User: A tryptophan sits on a helix in the site this antibody Fv is modelled against, on the peptidoglycan binding-like domain-containing protein of Calditerricola satsumensis.

Target: MVIDGPLFGYAGVEYRKLVRGDRGSLVVLVQNRLRAAGYYKGSCHGVFDGATEYAVKRFQRAWGLPVTGLIGWQDYVALGLIE

Starting Fv: VH: QVQLQESGPGLVKPSETLSLTCTVSGGSISSGPSLLGWIRQPPGKGLEWIGSIERSGITYYNPSLKSRVTISVDTSKNQFSLKMNSMTAADTAVYYCARKVLEFDDDDDPDDDEIKVYWGQGTLVTVSS VL: QSALTQPPSVSGAPGQRVAISCTGSSANIGGGFGVHWYQQLPRTAPKLLIYGNNNRQSGVPDRFSGSQSGTSASLVITGLQPEDEADYFCQSYASIGGAQVFGTGTKVTVL

Backbone model:
């Protein structure tokens, strides 16, 4: 597990940058949102794997975000997880 | 093949609520990732984004309009709607609905995905006493 | 509301090159948000030309191209044709609230 970038809290959840290889409940939260939006079709298993990264890139492309495959502040805002 | 059509009153009195519906045909608003939006254009002027609703139900609103706008979706009718309260003459415009869709195959490289944006033909809404 | 700034009009003779600027800020284009370009023919709805700065929509001629640098984007039309006479709008996303922001619009006149 690699943790990178600053932590920030919102609505009782601490958010951080997520990258391929990351694990945990925050990855589950992101996978659930990507699946609800139609970008992700896998199980929400909490592992930021290749399929998750592809879903992130698709989401980013659709929203005019930098297509990084990583989850940062701007991605959380666009996913509707923070304001 | 996908078509969008706005429907609703062309005339609204000052202080009243505008209610518009966009009907989508030729494809389900629930299939694939899409963003359903409302944009307006005062006569002879530019485009202003009003708000959008994402397939998951999350809404996004223009901050300058947020206090008086509600966007909703009815998947069973393949429709999405705009309500805008407290209309004034400054709100006179052509109102467009639009659907932005990312088209992809699950097995494809995301770099090959194509964005398509479908617009309705627009409906003029005049605010006048 | 912070519209992206575009020149009100540009013109060129058939066959010439015109460029349309779209200037934003660090809150949108400068934050890395991609720029879409729309063409609006008279009395019609806008039509997507370019998405994500430089990707042409299927069916859009090669003479349309887009680019982005810093807080600005540009749409270039080479080999200008009479049918290119239209209004052109840029659009990006803002970093706050998932907001979309349109440019002020540019009328292209073919002389």
């Amino acid at each position: 597990m690699v943790i990178d970038g600053p932590l920030f809290g919102y609505a009782g959840v601490e958010y951080r940058k997520l990258v391929r290889g990351d694990r945990g409940s925050l990855v589950v939260l992101v996978q659930n949102r990507l699946r609800a939006a139609g970008y992700y079709k896998g199980s929400c298993h909490g592992v930021f794997d290749g399929a998750t990264e592809y879903a992130v890139k698709r989401f980013q492309r659709a929203w005019g975000l930098p297509v990084t495959g990583l989850i940062g502040w701007q991605d959380y805002v666009a996913l509707g997880l923070i304001e | 093949q996908v078509q969008l059509q706005e429907s609703g009153p062309g005339l609204v009195k000052p202080s009243e609520t505008l209610s518009l519906t966009c009907t989508v045909s030729g494809g389900s608003i629930s299939s694939g990732p899409s963003l359903l939006g409302w944009i307006r254009q005062p006569p002879g002027k530019g485009l202003e984004w009003i708000g959008s609703i994402e397939r998951s139900g999350i809404t996004y609103y223009n901050p300058s309009l947020k206090s008086r706008v509600t966007i909703s979706v009815d998947t069973s009718k393949n429709q999405f709607s705009l309500k805008m309260n407290s209309m004034t003459a400054a709100d006179t415009a052509v109102y467009y609905c639009a659907r932005k869709v990312l088209e992809f195959d699950d097995d494809d490289d995301p770099d090959d995905d194509e964005i398509k944006v479908y617009w309705g033909q627009g409906t003029l809404v005049t605010v006048s006493s | 509301q912070s519209a992206l700034t575009q020149p009100p009009s540009v013109s060129g003779a058939p066959g010439q090159r015109v460029a349309i600027s779209c200037t934003g800020s660090s809150a949108n284009i400068g934050g890395g948000f991609g720029v879409h370009w729309y063409q609006q023919l008279p009395r019609t709805a806008p039509k997507l030309l370019i998405y994500g700065n430089n990707n042409r929509q299927s069916g859009v001629p090669d003479r349309f191209s887009g680019s982005q640098s810093g807080t600005s984007a540009s749409l270039v039309i080479t080999g200008l044709q009479p049918e290119d006479e239209a209004d052109y709008f840029c659009q990006s996303y803002a970093s706050i609230g998932g907001a979309q922001v349109f440019g002020t619009g540019t009328k292209v006149t073919v002389l």

How should I read the results?

Model: Every structure and binding outcome here is computed, not measured. Numbering is sequential along each chain, rather than by an antibody scheme.

User: What happens to binding with serine in place of light-chain Gly31?

Model: It is predicted to stay roughly unchanged. A backbone hydrogen bond forms with target Gln74, previously only grazed, but the starting design remains the current lead.

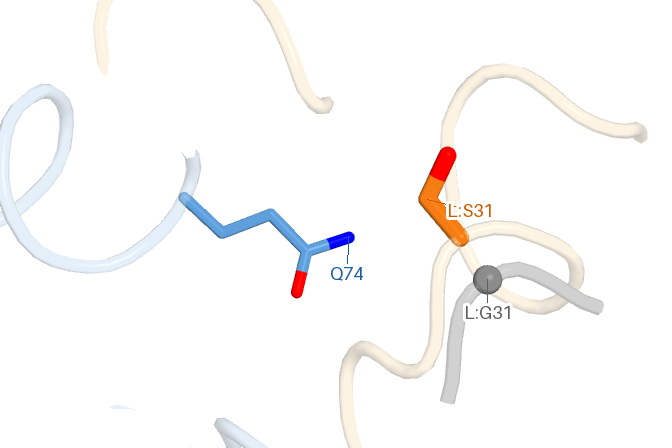
Serine (orange) in place of light-chain Gly31 (gray), with target Gln74 (blue). The close-ups each come from a single predicted structure, whose polar contacts are dashed; the text goes by what most predictions agree on, which may be fewer bonds.

User: Do valine in place of heavy-chain Pro110 and glutamate in place of light-chain Phe33 make a gain-of-binding variant?

Model: No, predicted binding falls sharply. The proline rests against target Tyr54, Lys57 and Arg58, and the phenylalanine against Leu65 and Gln74. The variant cannot be placed reliably, and neither replacement can be blamed alone.

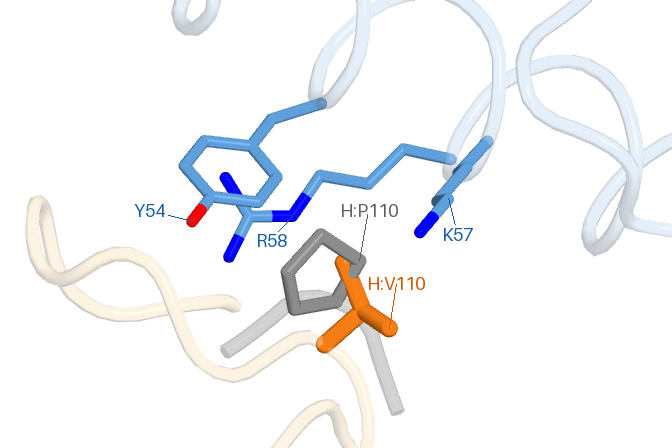
Valine in place of heavy-chain Pro110, with target Tyr54, Lys57 and Arg58.

User: Is the binder stronger or weaker with leucine in place of light-chain Gly32?

Model: Neither; it is predicted to be comparable. Glycine skims target Gly64, Leu65 and Pro66, whereas leucine reaches Gln74 and Val77. Other contacts shift too, without net benefit.

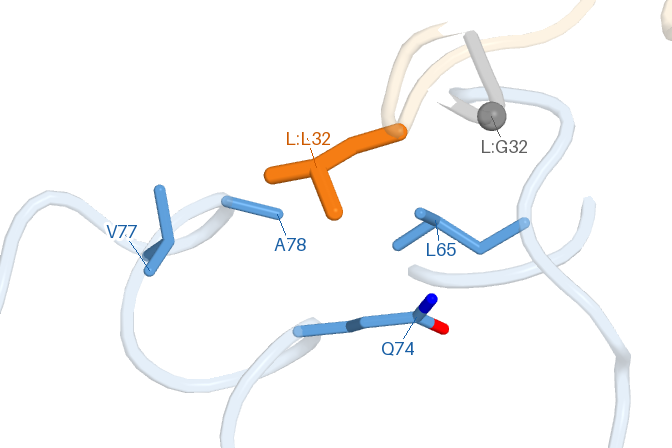
Leucine in place of light-chain Gly32, the old binder overlaid on the new pose, with target Leu65, Gln74, Val77 and Ala78.

User: Is binding lost with aspartate in place of heavy-chain Leu102 and tyrosine in place of heavy-chain Asp111?

Model: Yes, modelled binding declines steeply. The original leucine lies against target Tyr39 and Arg58, while the original aspartate only brushes Arg61. No dependable pose emerges afterward. Putting charge into a packed position may be costly, but that replacement is not isolated.

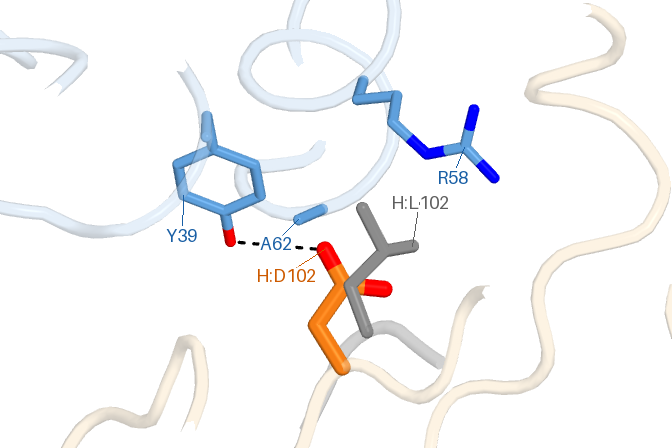
Aspartate in place of heavy-chain Leu102, with target Tyr39, Arg58 and Ala62.

User: With isoleucine in place of heavy-chain Leu35 and leucine in place of light-chain Gly98, is the effect on affinity positive, negative or null?

Model: Positive, by prediction, and this becomes the current lead. Isoleucine keeps the contact with target Trp63 and adds Ala62. Where glycine hardly reaches Trp63 and Val77, leucine settles against Ala78. Fuller nonpolar contact plausibly helps, though the credit belongs to the pair.

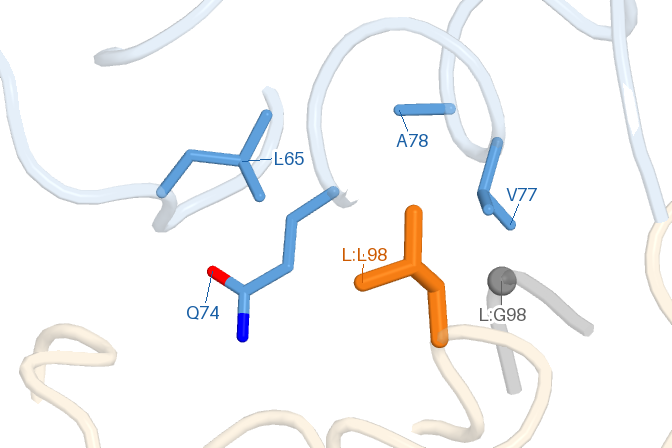
Leucine in place of light-chain Gly98, with target Leu65, Gln74, Val77 and Ala78.

User: Compared with the current lead, does leucine in place of light-chain Tyr93 improve binding?

Model: Yes, predicted binding improves, and the replacement is carried forward. Like tyrosine, leucine meets target Trp63 and Gly64, but it also reaches Leu65, while light-chain Phe33 picks up target Pro66. A smaller, nonpolar side chain may fit this patch better.

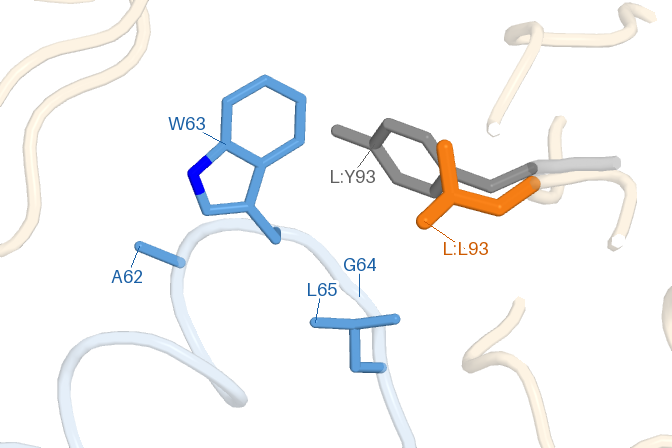
Leucine in place of light-chain Tyr93, with target Trp63, Gly64 and Leu65.

User: What happens with leucine in place of heavy-chain Phe104?

Model: Little changes in computed binding, so the current lead stands. Either side chain leans on target Arg58, suggesting the ring is dispensable. Heavy-chain Leu102 gains target Ala62, while some other contacts with Trp63, Arg58 and Lys41 drop away.

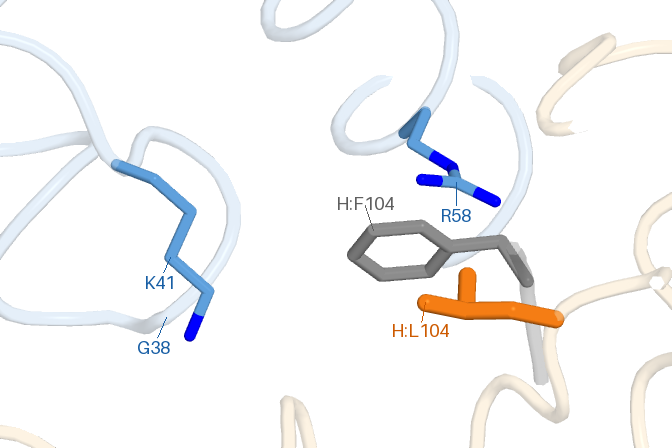
Leucine in place of heavy-chain Phe104, with target Gly38, Lys41 and Arg58.

User: Should proline in place of heavy-chain Ile35 count as a gain of binding?

Model: No, the prediction is neutral, and isoleucine stays. Both touch target Trp63. Heavy-chain Glu54 gains a hydrogen bond to target Tyr39, but light-chain Leu93 loses target Trp63 and Gly64, so such shifts may cancel.

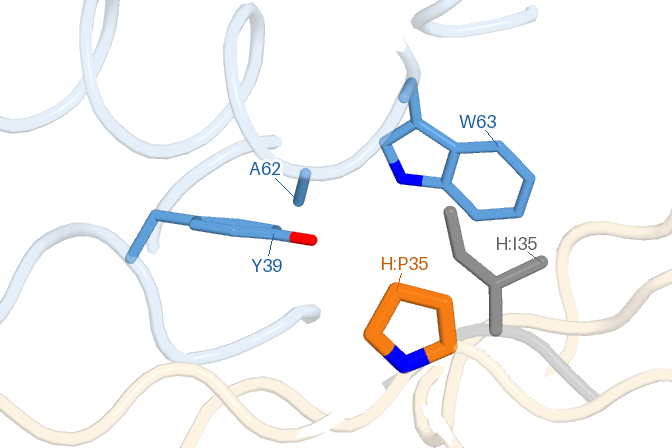
Proline in place of heavy-chain Ile35, with target Tyr39, Ala62 and Trp63.

User: Would you call the binder stronger or weaker with arginine in place of heavy-chain Asp111?

Model: Neither; expected binding is similar. In the current lead, aspartate forms a salt bridge with target Arg61, which arginine scarcely contacts. The contacts do not explain why reversing the charge costs so little.

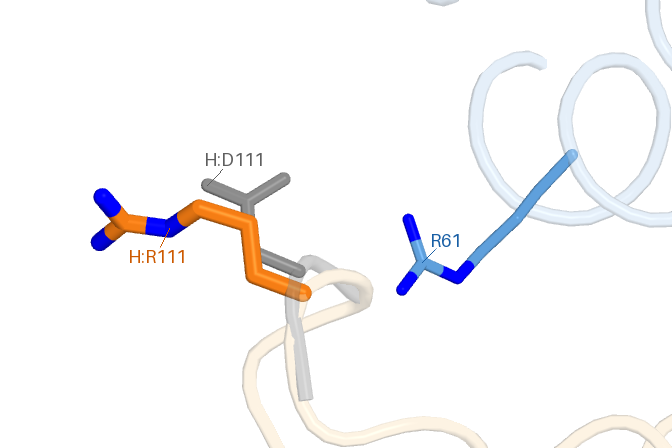
Arginine in place of heavy-chain Asp111, with target Arg61.

User: Is binding lost with asparagine in place of heavy-chain Asp111 and glutamate in place of light-chain Leu93?

Model: Yes, predicted binding declines. Asparagine gives up the salt bridge to target Arg61, and glutamate keeps Trp63 but loses Gly64 and Leu65. Nearby light-chain packing thins as well. Since the previous variant tolerates losing that bridge, charge on the nonpolar patch is the likelier cause, though unproven.

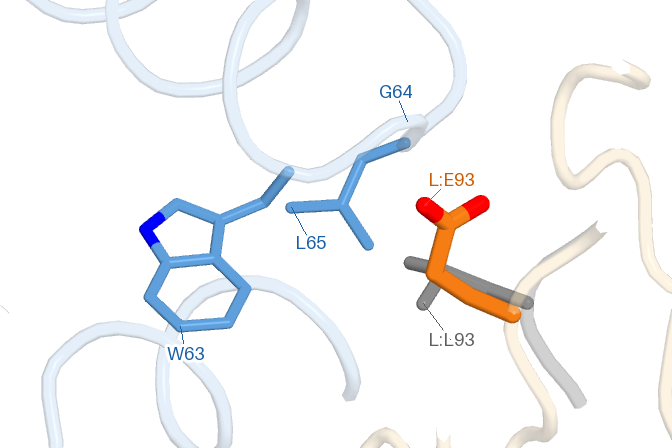
Glutamate in place of light-chain Leu93, with target Trp63, Gly64 and Leu65.

User: What is the effect on affinity of valine in place of both heavy-chain Ile58 and heavy-chain Ile115?

Model: Null, as modelled. The first shortened side chain loosens its contact with target Gly80, while the second still rests on Arg61. The extra length seems to matter little, but both isoleucines stay.

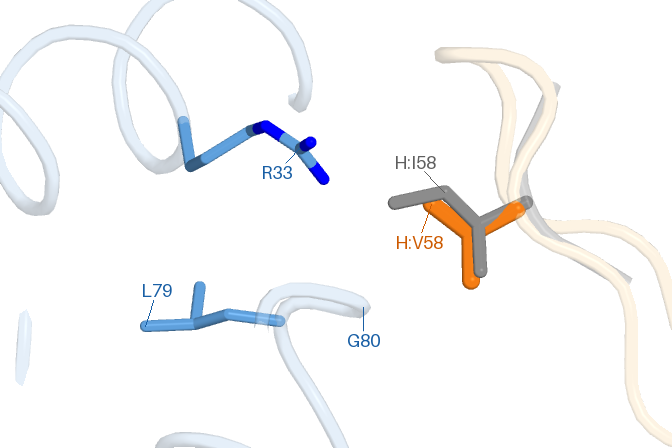
Valine in place of heavy-chain Ile58, with target Arg33, Leu79 and Gly80.

User: Does phenylalanine in place of heavy-chain Tyr60 improve on the current lead?

Model: Yes, computed binding improves, and this becomes the current lead. Removing the hydroxyl costs a hydrogen bond to the backbone of target Ala78, but the ring keeps Trp63 and Ala78 and adds Val77. A shorter aromatic side chain may sit more comfortably here.

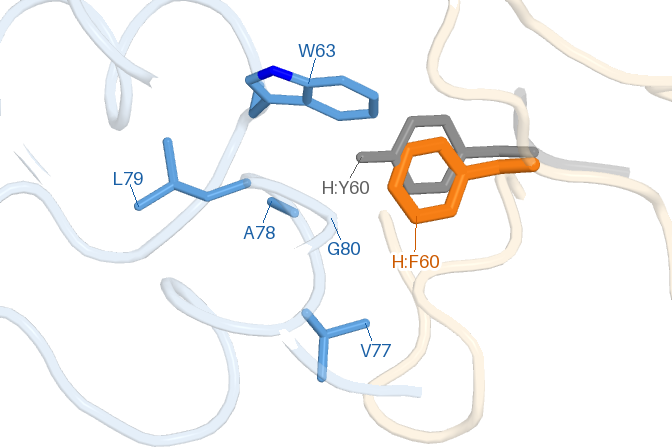
Phenylalanine in place of heavy-chain Tyr60, with target Trp63, Val77 and Ala78.

User: What happens with histidine in place of heavy-chain Phe60 and arginine in place of heavy-chain Lys100?

Model: Predicted binding is roughly unchanged, so neither is kept. Histidine retains target Trp63 and Ala78, restores the backbone hydrogen bond and loses Val77. Arginine, like lysine, bonds to the backbone of target Ala62. Compactness may therefore explain phenylalanine's advantage over tyrosine better than the Val77 contact does.

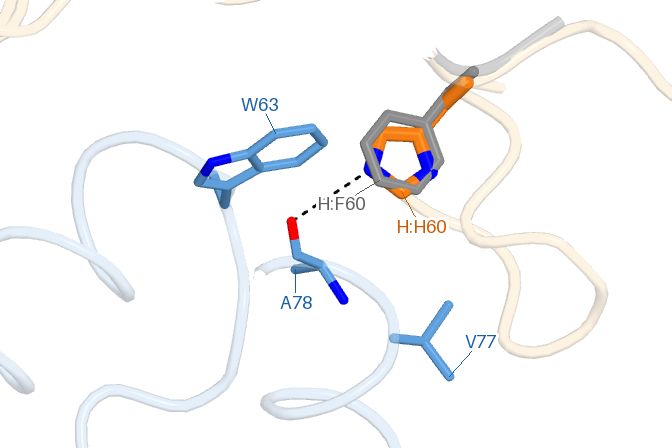
Histidine in place of heavy-chain Phe60, with target Trp63, Val77 and Ala78.

User: Is arginine in place of heavy-chain Lys100, alone, a gain-of-binding variant?

Model: No, it is modelled as neutral. Either positive side chain donates a hydrogen bond to the backbone of target Ala62. This suggests the histidine is also about neutral.

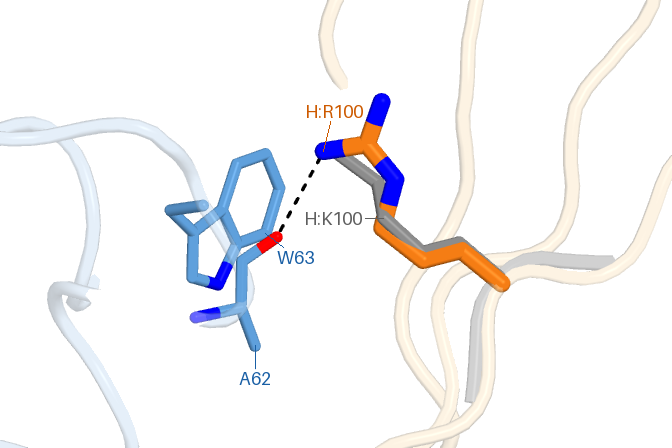
Arginine in place of heavy-chain Lys100, with target Ala62 and Trp63.

User: Does aspartate in place of heavy-chain Pro110 give a stronger or weaker binder?

Model: Neither, by prediction. Proline spans target Tyr54, Lys57 and Arg58, with a backbone hydrogen bond to Arg61. Aspartate keeps Tyr54, adds a backbone hydrogen bond there and forms a salt bridge with Arg61. These polar contacts may offset the lost packing.

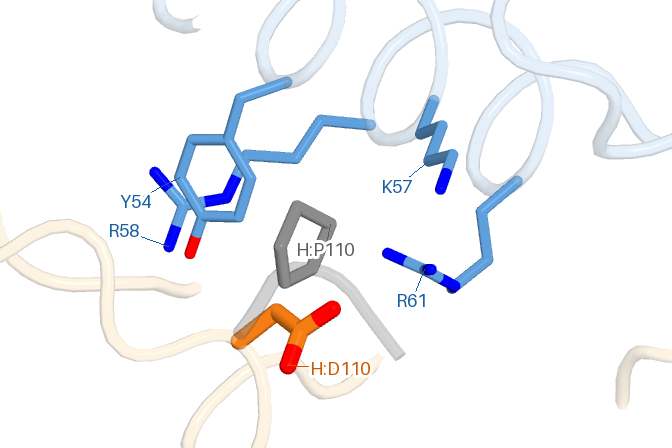
Aspartate in place of heavy-chain Pro110, with target Tyr54, Lys57, Arg58 and Arg61.

User: Is binding lost with glycine in place of light-chain Ser95?

Model: No, it is predicted to be preserved. Both residues merely graze target Gln74, so there is probably little to lose.

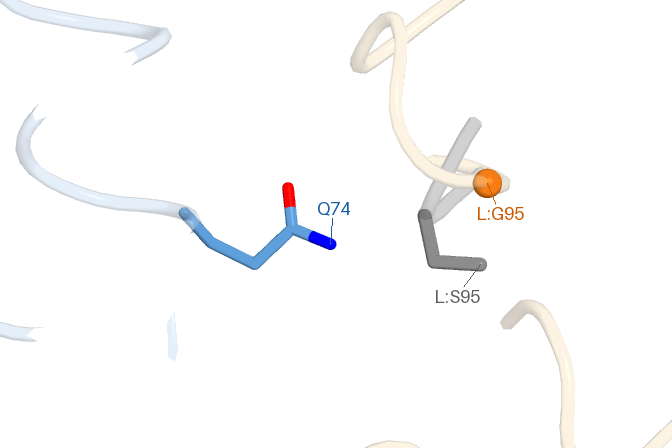
Glycine in place of light-chain Ser95, with target Gln74.

User: With tyrosine in place of heavy-chain Arg55 and tryptophan in place of light-chain Asn55, is the effect positive, negative or null?

Model: Null for predicted affinity. Tyrosine stays against target Ala37 but lacks arginine's hydrogen bond to the Ala36 backbone. Tryptophan, like asparagine, hardly reaches target Arg61. Light-chain Tyr51 engages that arginine as heavy-chain Leu102 leaves it, perhaps an even trade.

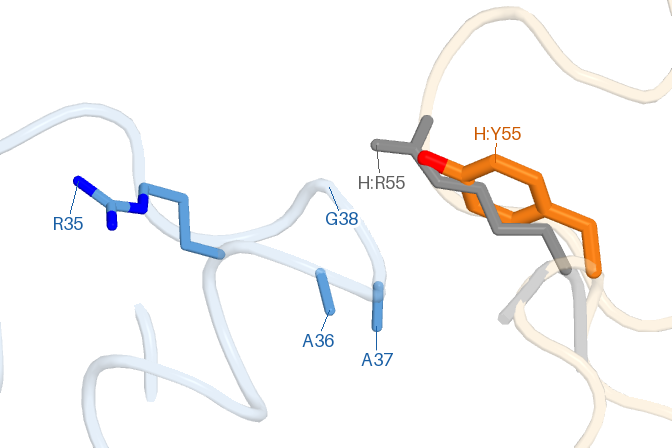
Tyrosine in place of heavy-chain Arg55, with target Ala36, Ala37 and Gly38.

User: Which design is best overall?

Model: The one combining heavy-chain Ile35 and Phe60 with light-chain Leu93 and Leu98. It is predicted to bind far better than the start, with moderate confidence in the interface.

Final Fv: VH: QVQLQESGPGLVKPSETLSLTCTVSGGSISSGPSILGWIRQPPGKGLEWIGSIERSGITFYNPSLKSRVTISVDTSKNQFSLKMNSMTAADTAVYYCARKVLEFDDDDDPDDDEIKVYWGQGTLVTVSS VL: QSALTQPPSVSGAPGQRVAISCTGSSANIGGGFGVHWYQQLPRTAPKLLIYGNNNRQSGVPDRFSGSQSGTSASLVITGLQPEDEADYFCQSLASIGLAQVFGTGTKVTVL

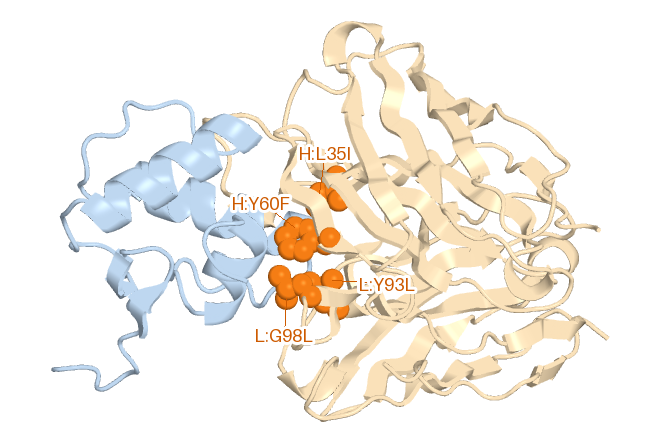
The final complex, target pale blue and binder pale orange, with side chains that differ from the start as orange spheres.

User: What does this target want from a binder?

Model: The predictions favor nonpolar cover over target Trp63, Leu65, Val77 and Ala78. That means leucine at light-chain 93, a compact ring at heavy-chain 60, and the pairing of heavy-chain Ile35 with light-chain Leu98, with light-chain Phe33 alongside.

The target's basic Lys41, Arg58 and Arg61 meet the long, acidic heavy-chain loop. There, heavy-chain Leu102, Phe104 and Pro110 supply packing, and heavy-chain Asp106, Asp111 and Asp113 supply salt bridges, although several single replacements in the loop are tolerated.

The predictions argue against acidic residues at light-chain 33, light-chain 93 and heavy-chain 102, with the caveat that each appears only alongside another replacement. Extra hydrogen bonds or bulk at the rim bring no predicted gain.